# Designing an antibody against a bacterial acyl carrier protein

Our target was a bacterial acyl carrier protein: MSNVEERVKKIVAEQLGVKPEDMVNANDSSFVDDLGADSLDTVELVMALEEEFECEIPDDEAEKITTVQQAIDYVTKNAS

The starting binder was an antibody Fv: VH: QVQLVQSGAEVKKPGASVKVSCKGSGYTSTNDGIHWVRQAPGQRLEWIGEILPGTGRAKYNQKFKGRVTLTVDISASTAYMELSSLRSEDTAVYYCARLILTTRSFRTIWGQGTLVTVSS VL: DVVMTQSPLSLPVTPGEPASISCRSSQSVLLGSILNLLNWYLQKPGQSPQLLIYGASNRASGVPDRFSGSGSGTDFTLKISRVEAEDVGVYYCMQLFKSQLTFGQGTKVEIK

Let's look at the site. It centred on a target helix carrying hydrophobic Leu40, Val43, Val46 and Met47, bordered by acidic Asp38, Glu44, Glu50, Glu51 and Asp59. Numbering runs sequentially along each chain, without an antibody scheme.

All structures and outcomes here were computed, and none was measured. Each mutant was made from, and compared with, the best design so far, which I'll call the template.

## CDR-H3 and the surrounding loops

We begin with heavy-chain T102V, which reduced predicted binding. Thr102 had hydrogen-bonded to target Asp59. Valine has a similar shape but no hydroxyl, so losing that bond was the likely cause, although the mutant could not be placed reliably on the target.

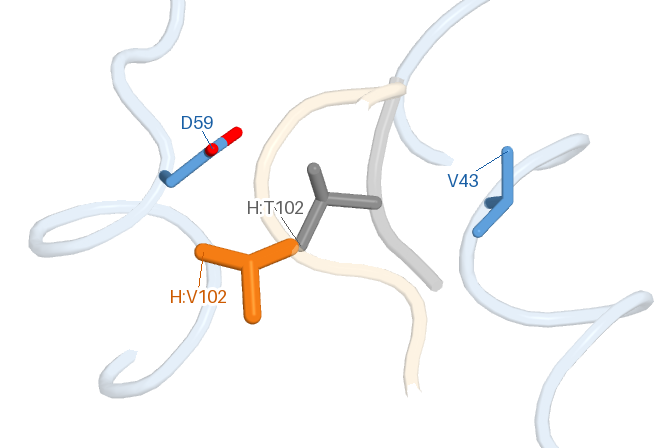
Heavy-chain T102V overlaid on the template pose near target Val43 and Asp59, with the old side chain gray, the new one orange and target residues blue. The close-ups each come from a single predicted structure, whose polar contacts are dashed; only those that persist from model to model count as bonds in the text.

Heavy-chain R104W/light-chain I34V ranked lower. Arg104 had formed salt bridges with target Glu50 and Glu56, while Ile34 lay against target Met47. Removing the charge or shortening the hydrophobic side chain could have been responsible, and no dependable pose emerged.

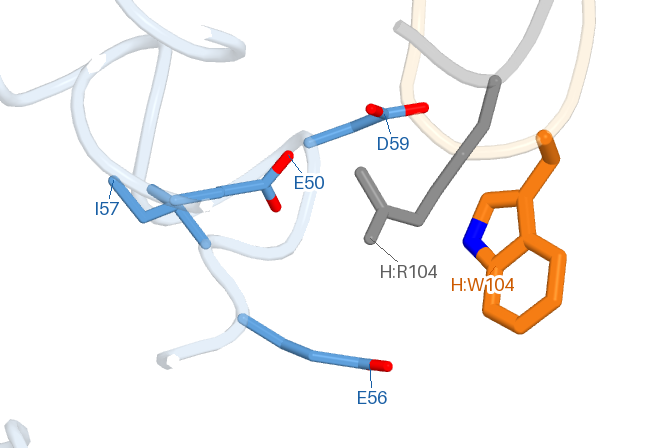
Heavy-chain R104W overlaid on the template pose near target Glu50, Glu56 and Asp59.

Heavy-chain N31S/light-chain L101K gave a predicted loss. Asn31 had rested on target Val32, and light-chain Leu101 had no lasting contact. With the mutant's position uncertain, the contacts did not settle the cause.

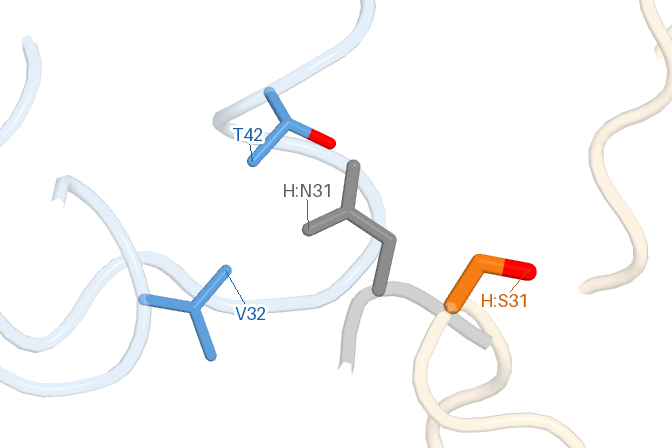
Heavy-chain N31S beside target Val32 and Thr42.

With heavy-chain G54S/R104T, the modelled interface deteriorated. Gly54 had only grazed target Asp33, and the mutant found no convincing pose. Arg104 had again been neutralized beside an acidic patch, suggesting that its charge mattered, but again a second replacement clouded the comparison.

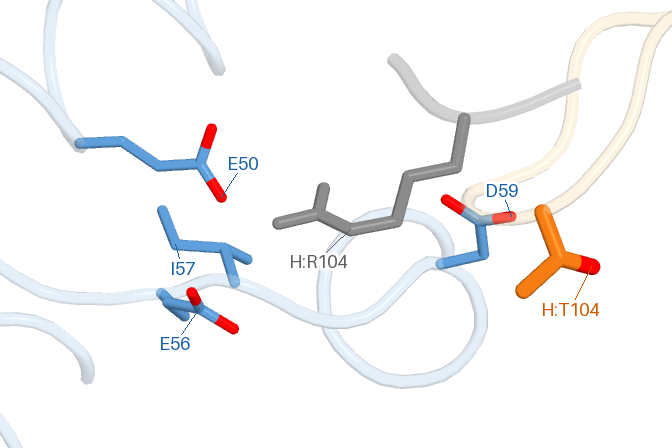
Heavy-chain R104T overlaid on the template pose near target Glu50, Glu56 and Asp59.

Heavy-chain L99D/light-chain L31E was expected to reduce affinity. Leu99 had brushed target Ser39, and Leu31 had pressed against target Glu44 and Met47. Exchanging leucines for carboxylates plausibly cost packing and repelled this acidic surface, though the new geometry was unresolved.

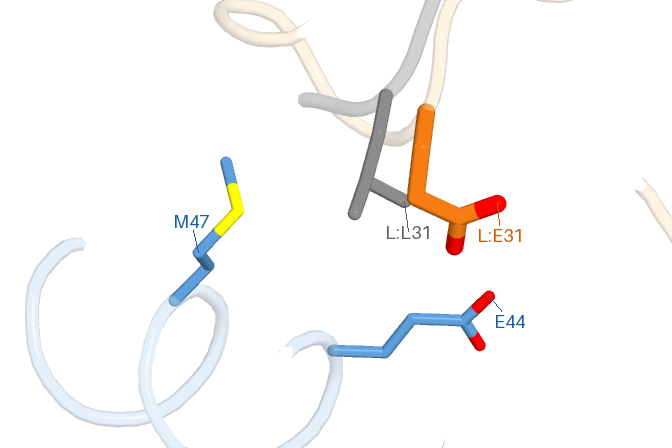
Light-chain L31E overlaid on the template pose near target Glu44 and Met47.

Heavy-chain T103I left predicted binding about unchanged. Threonine had touched target Val43 and Val46, whereas isoleucine touched Val46 and Met47. Heavy-chain Asn31 gained a hydrogen bond to target Thr42, and heavy-chain Arg104 a salt bridge to target Asp59, but light-chain Leu96 left target Leu40. The exchanges apparently balanced, and threonine stayed.

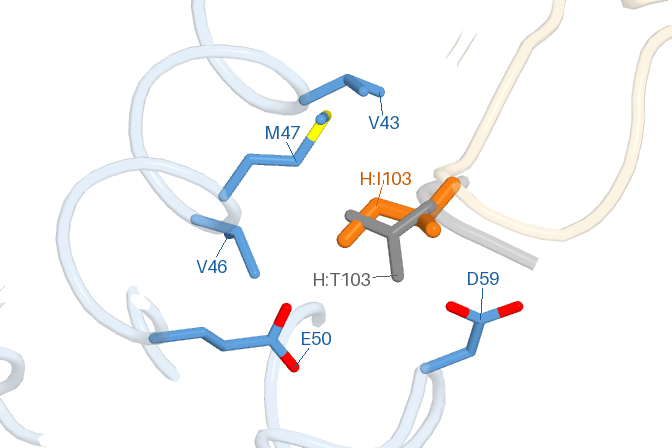
Heavy-chain T103I among target Val43, Val46 and Met47.

## Around target Asp38 and Leu40

Next came heavy-chain L52R, which ranked lower. Leu52 had leaned on target Asp38, so you might have expected arginine to form a salt bridge, yet no reliable pose appeared. Heavy-chain Lys59 already paired with that aspartate, perhaps leaving little room for another long, positive side chain.

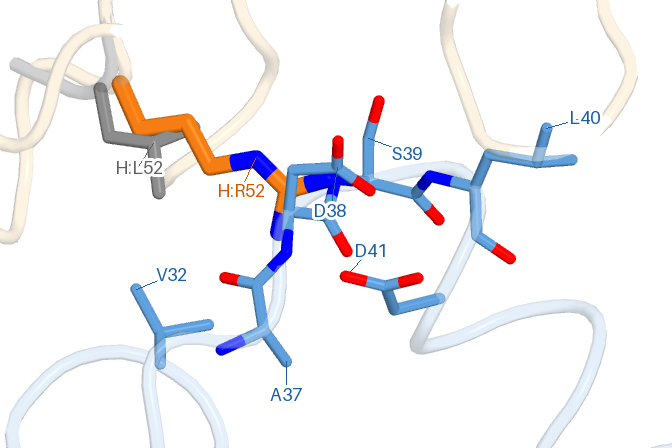
Heavy-chain L52R overlaid on the template pose near target Val32, Asp38 and Asp41.

Light-chain F97L ranked about level. Both side chains merely skimmed target Leu40, so the ring probably contributed little. Heavy-chain Glu50 and Arg104 lost packing against target Asp38 and Asp59, respectively, without evident cost. The starting design was still our template.

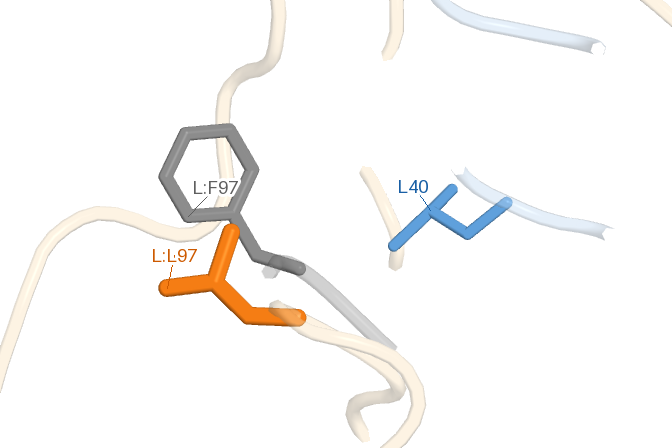
Light-chain F97L beside target Leu40.

## The light chain along the target helix

Light-chain G32R produced a predicted gain. Glycine had made no consistent contact, but arginine lay across target Met47 and Ala48 and formed a salt bridge with target Glu51. Notice the chemistry: a hydrocarbon stem with a positive tip seemed well matched to a hydrophobic patch with an acidic edge. This became the template.

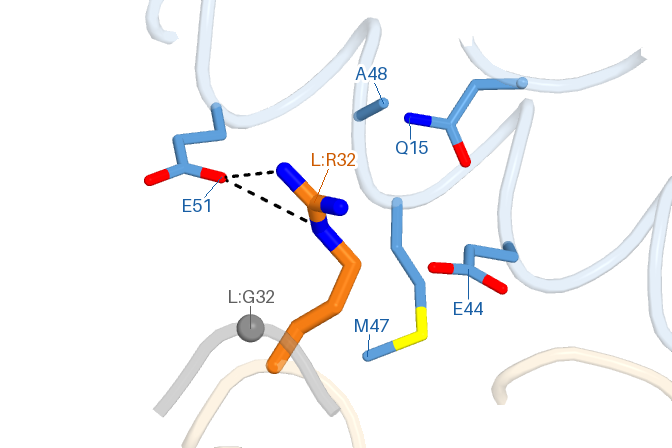
Light-chain G32R beside target Met47, Ala48 and Glu51.

With light-chain I34R, predicted binding improved. Arginine preserved isoleucine's contact with target Met47 and added a salt bridge to target Glu50, apparently gaining charge pairing without sacrificing packing. It was carried forward.

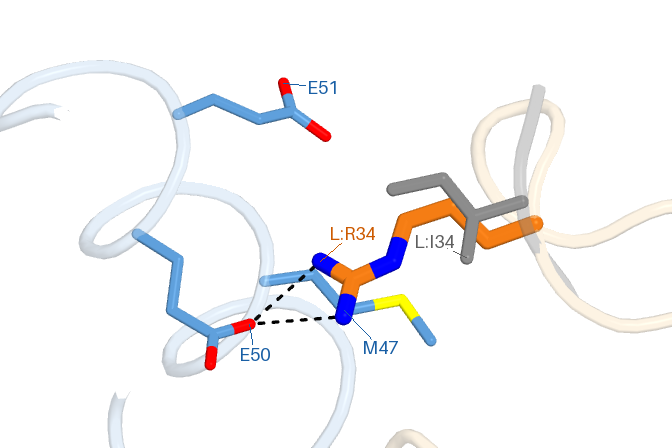
Light-chain I34R beside target Met47, Glu50 and Glu51.

Light-chain K98V made no appreciable difference to predicted binding and was not kept. Lysine and valine each scarcely reached target Leu40. Positive charge therefore seemed dispensable here, where it had no acidic partner.

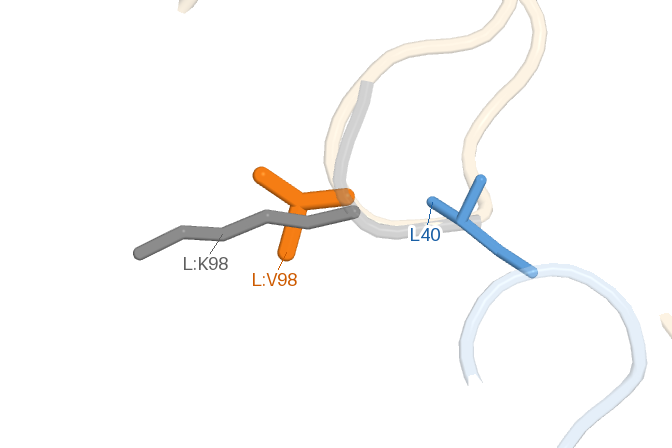
Light-chain K98V near target Leu40.

Heavy-chain G54S/light-chain L35M ranked higher and became the template. Ser54 lightly touched target Val32 and Asp33, where glycine by now had no stable contact. Met35 lay against target Met47, as leucine had. Flexible methionine may have fitted more comfortably, but neither replacement was tested alone, so I cannot assign the credit.

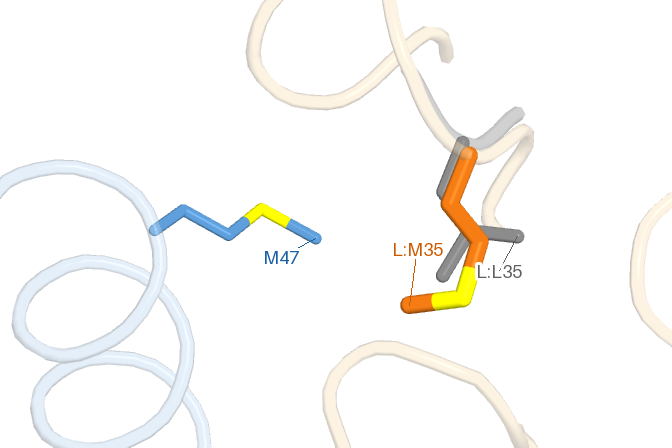
Light-chain L35M beside target Met47.

## CDR-H1, CDR-H2 and CDR-L1

After heavy-chain G33T, predicted binding was essentially unchanged. Threonine, like glycine, made only glancing contact with target Ser39, while heavy-chain Leu52 slipped off target Asp38. The added side chain seemed tolerated but was not retained.

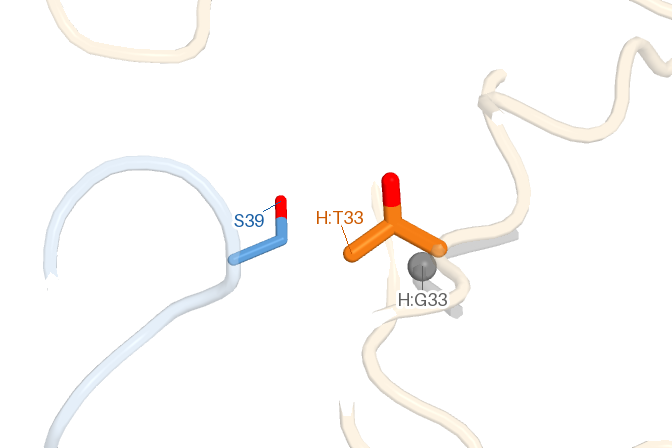
Heavy-chain G33T near target Ser39.

Light-chain L31T caused a large predicted loss. In this template, Leu31 spanned target Leu40, Glu44 and Met47, whereas threonine reached only Glu44. Light-chain Arg32 also came off target Met47 and Ala48, and heavy-chain Asn31 lost a backbone hydrogen bond to target Ser39.

New contacts did not compensate: light-chain Arg32 paired with target Glu14, and light-chain Ser33 and Leu96 met target Met47 and Leu40, respectively. I infer that leucine both covered the hydrophobic helix face and positioned its own loop.

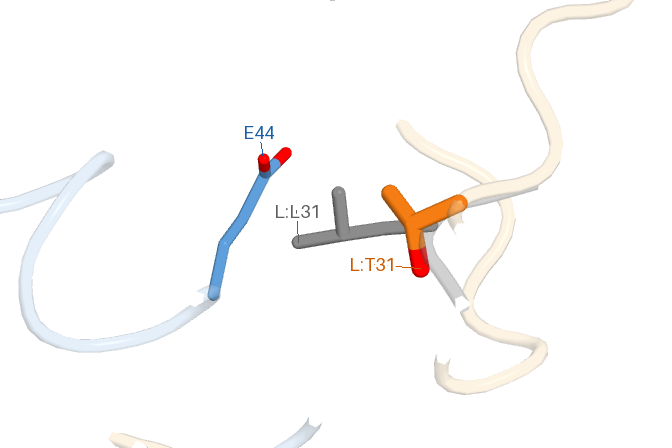
Light-chain L31T near target Glu44, with the template overlaid on the mutant's pose.

Heavy-chain L52V/light-chain L31T ranked far lower. Val52 lacked leucine's contact with target Asp38, Thr31 again reached only target Glu44, and the same contacts disappeared elsewhere. Since L31T alone had produced a large drop, we learned little about L52V.

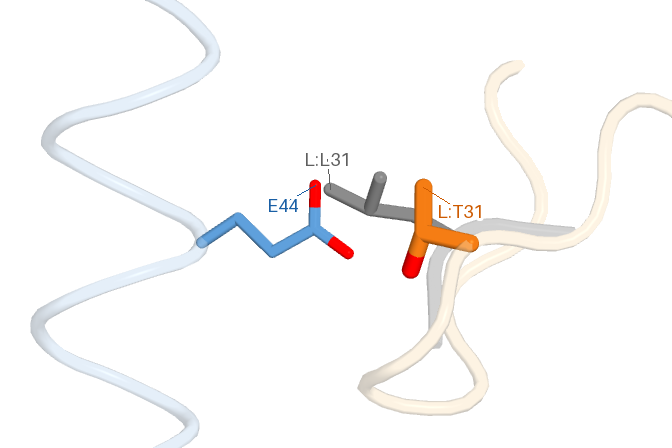
Light-chain L31T near target Glu44, with the template overlaid on the double mutant's pose.

Light-chain R32G was expected to reduce affinity. Glycine hardly reached target Met47 and Glu51, giving up arginine's packing and salt bridge, and the backbone hydrogen bond between heavy-chain Asn31 and target Ser39 went too. This reversal supported our earlier reading of Arg32, which stayed.

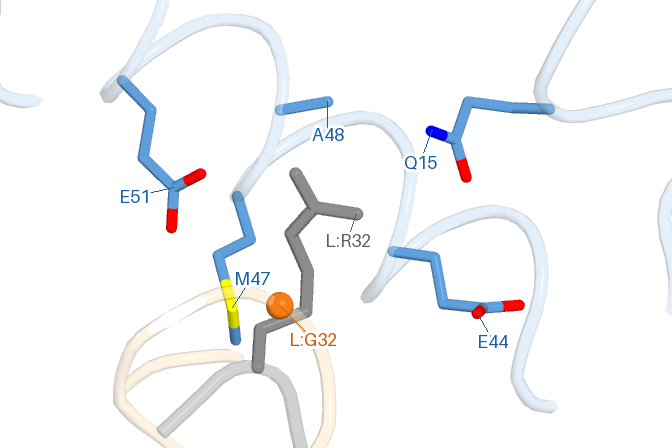
Light-chain R32G beside target Met47, Ala48 and Glu51.

## CDR-H3 at target Asp59

Heavy-chain R104K ranked about the same, leaving the template in place. By this stage, Arg104 lay against target Asp59 and formed a salt bridge with it. Lysine kept the packing without the bridge, so a long, positive side chain may have been sufficient.

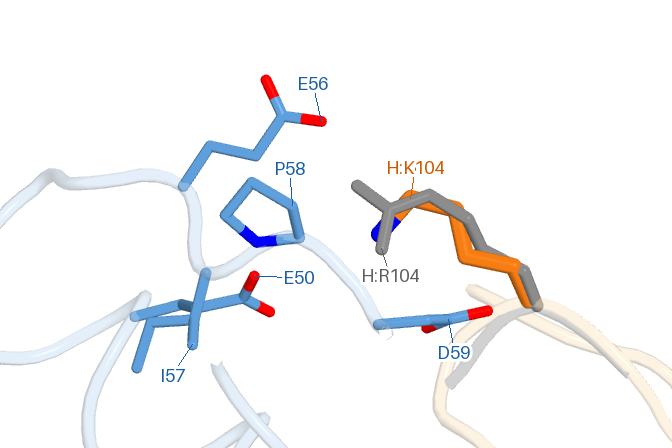
Heavy-chain R104K near target Glu50, Glu56 and Asp59.

## The whole interface

The best design carried heavy-chain G54S and light-chain G32R/I34R/L35M. It ranked far higher than the start, and its interface was predicted with moderate confidence.

Here is its sequence: VH: QVQLVQSGAEVKKPGASVKVSCKGSGYTSTNDGIHWVRQAPGQRLEWIGEILPSTGRAKYNQKFKGRVTLTVDISASTAYMELSSLRSEDTAVYYCARLILTTRSFRTIWGQGTLVTVSS VL: DVVMTQSPLSLPVTPGEPASISCRSSQSVLLRSRMNLLNWYLQKPGQSPQLLIYGASNRASGVPDRFSGSGSGTDFTLKISRVEAEDVGVYYCMQLFKSQLTFGQGTKVEIK

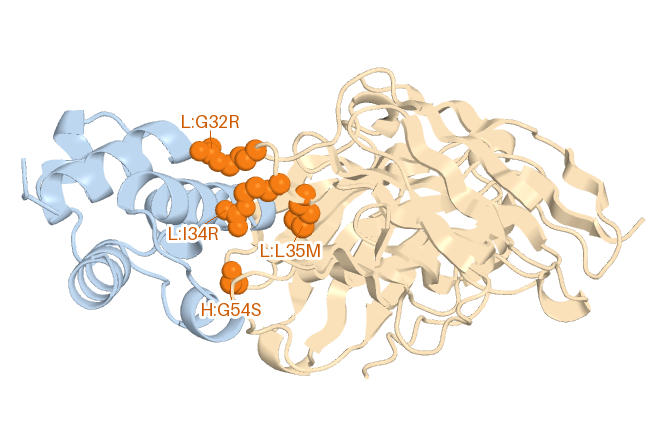
The final complex, with the target pale blue, the binder pale orange and side chains that differ from the start as orange spheres.

So what did this target want? In CDR-L1, the predictions favored hydrophobic cover over target Met47, with positive charges reaching the acids beside it. That meant leucine at light-chain 31 and arginines at light-chain 32 and 34, paired with target Glu51 and Glu50. Light-chain Met35 and heavy-chain Ser54 were supported only as a pair.

Near target Asp59, the predictions favored a hydroxyl at heavy-chain 102 and accepted arginine or lysine at heavy-chain 104. Heavy-chain 103 took threonine or isoleucine. Heavy-chain Leu101 covered target Leu40 and Val43, while heavy-chain Lys59 and light-chain Ser99 engaged target Asp38, although these binder residues were never varied.

The predictions argued most strongly against a short, polar side chain at light-chain 31. They also disfavored glycine at light-chain 32, valine at heavy-chain 102 and arginine at heavy-chain 52. Less certainly, the double mutants warned against neutralizing heavy-chain 104 or bringing new carboxylates to this acidic surface.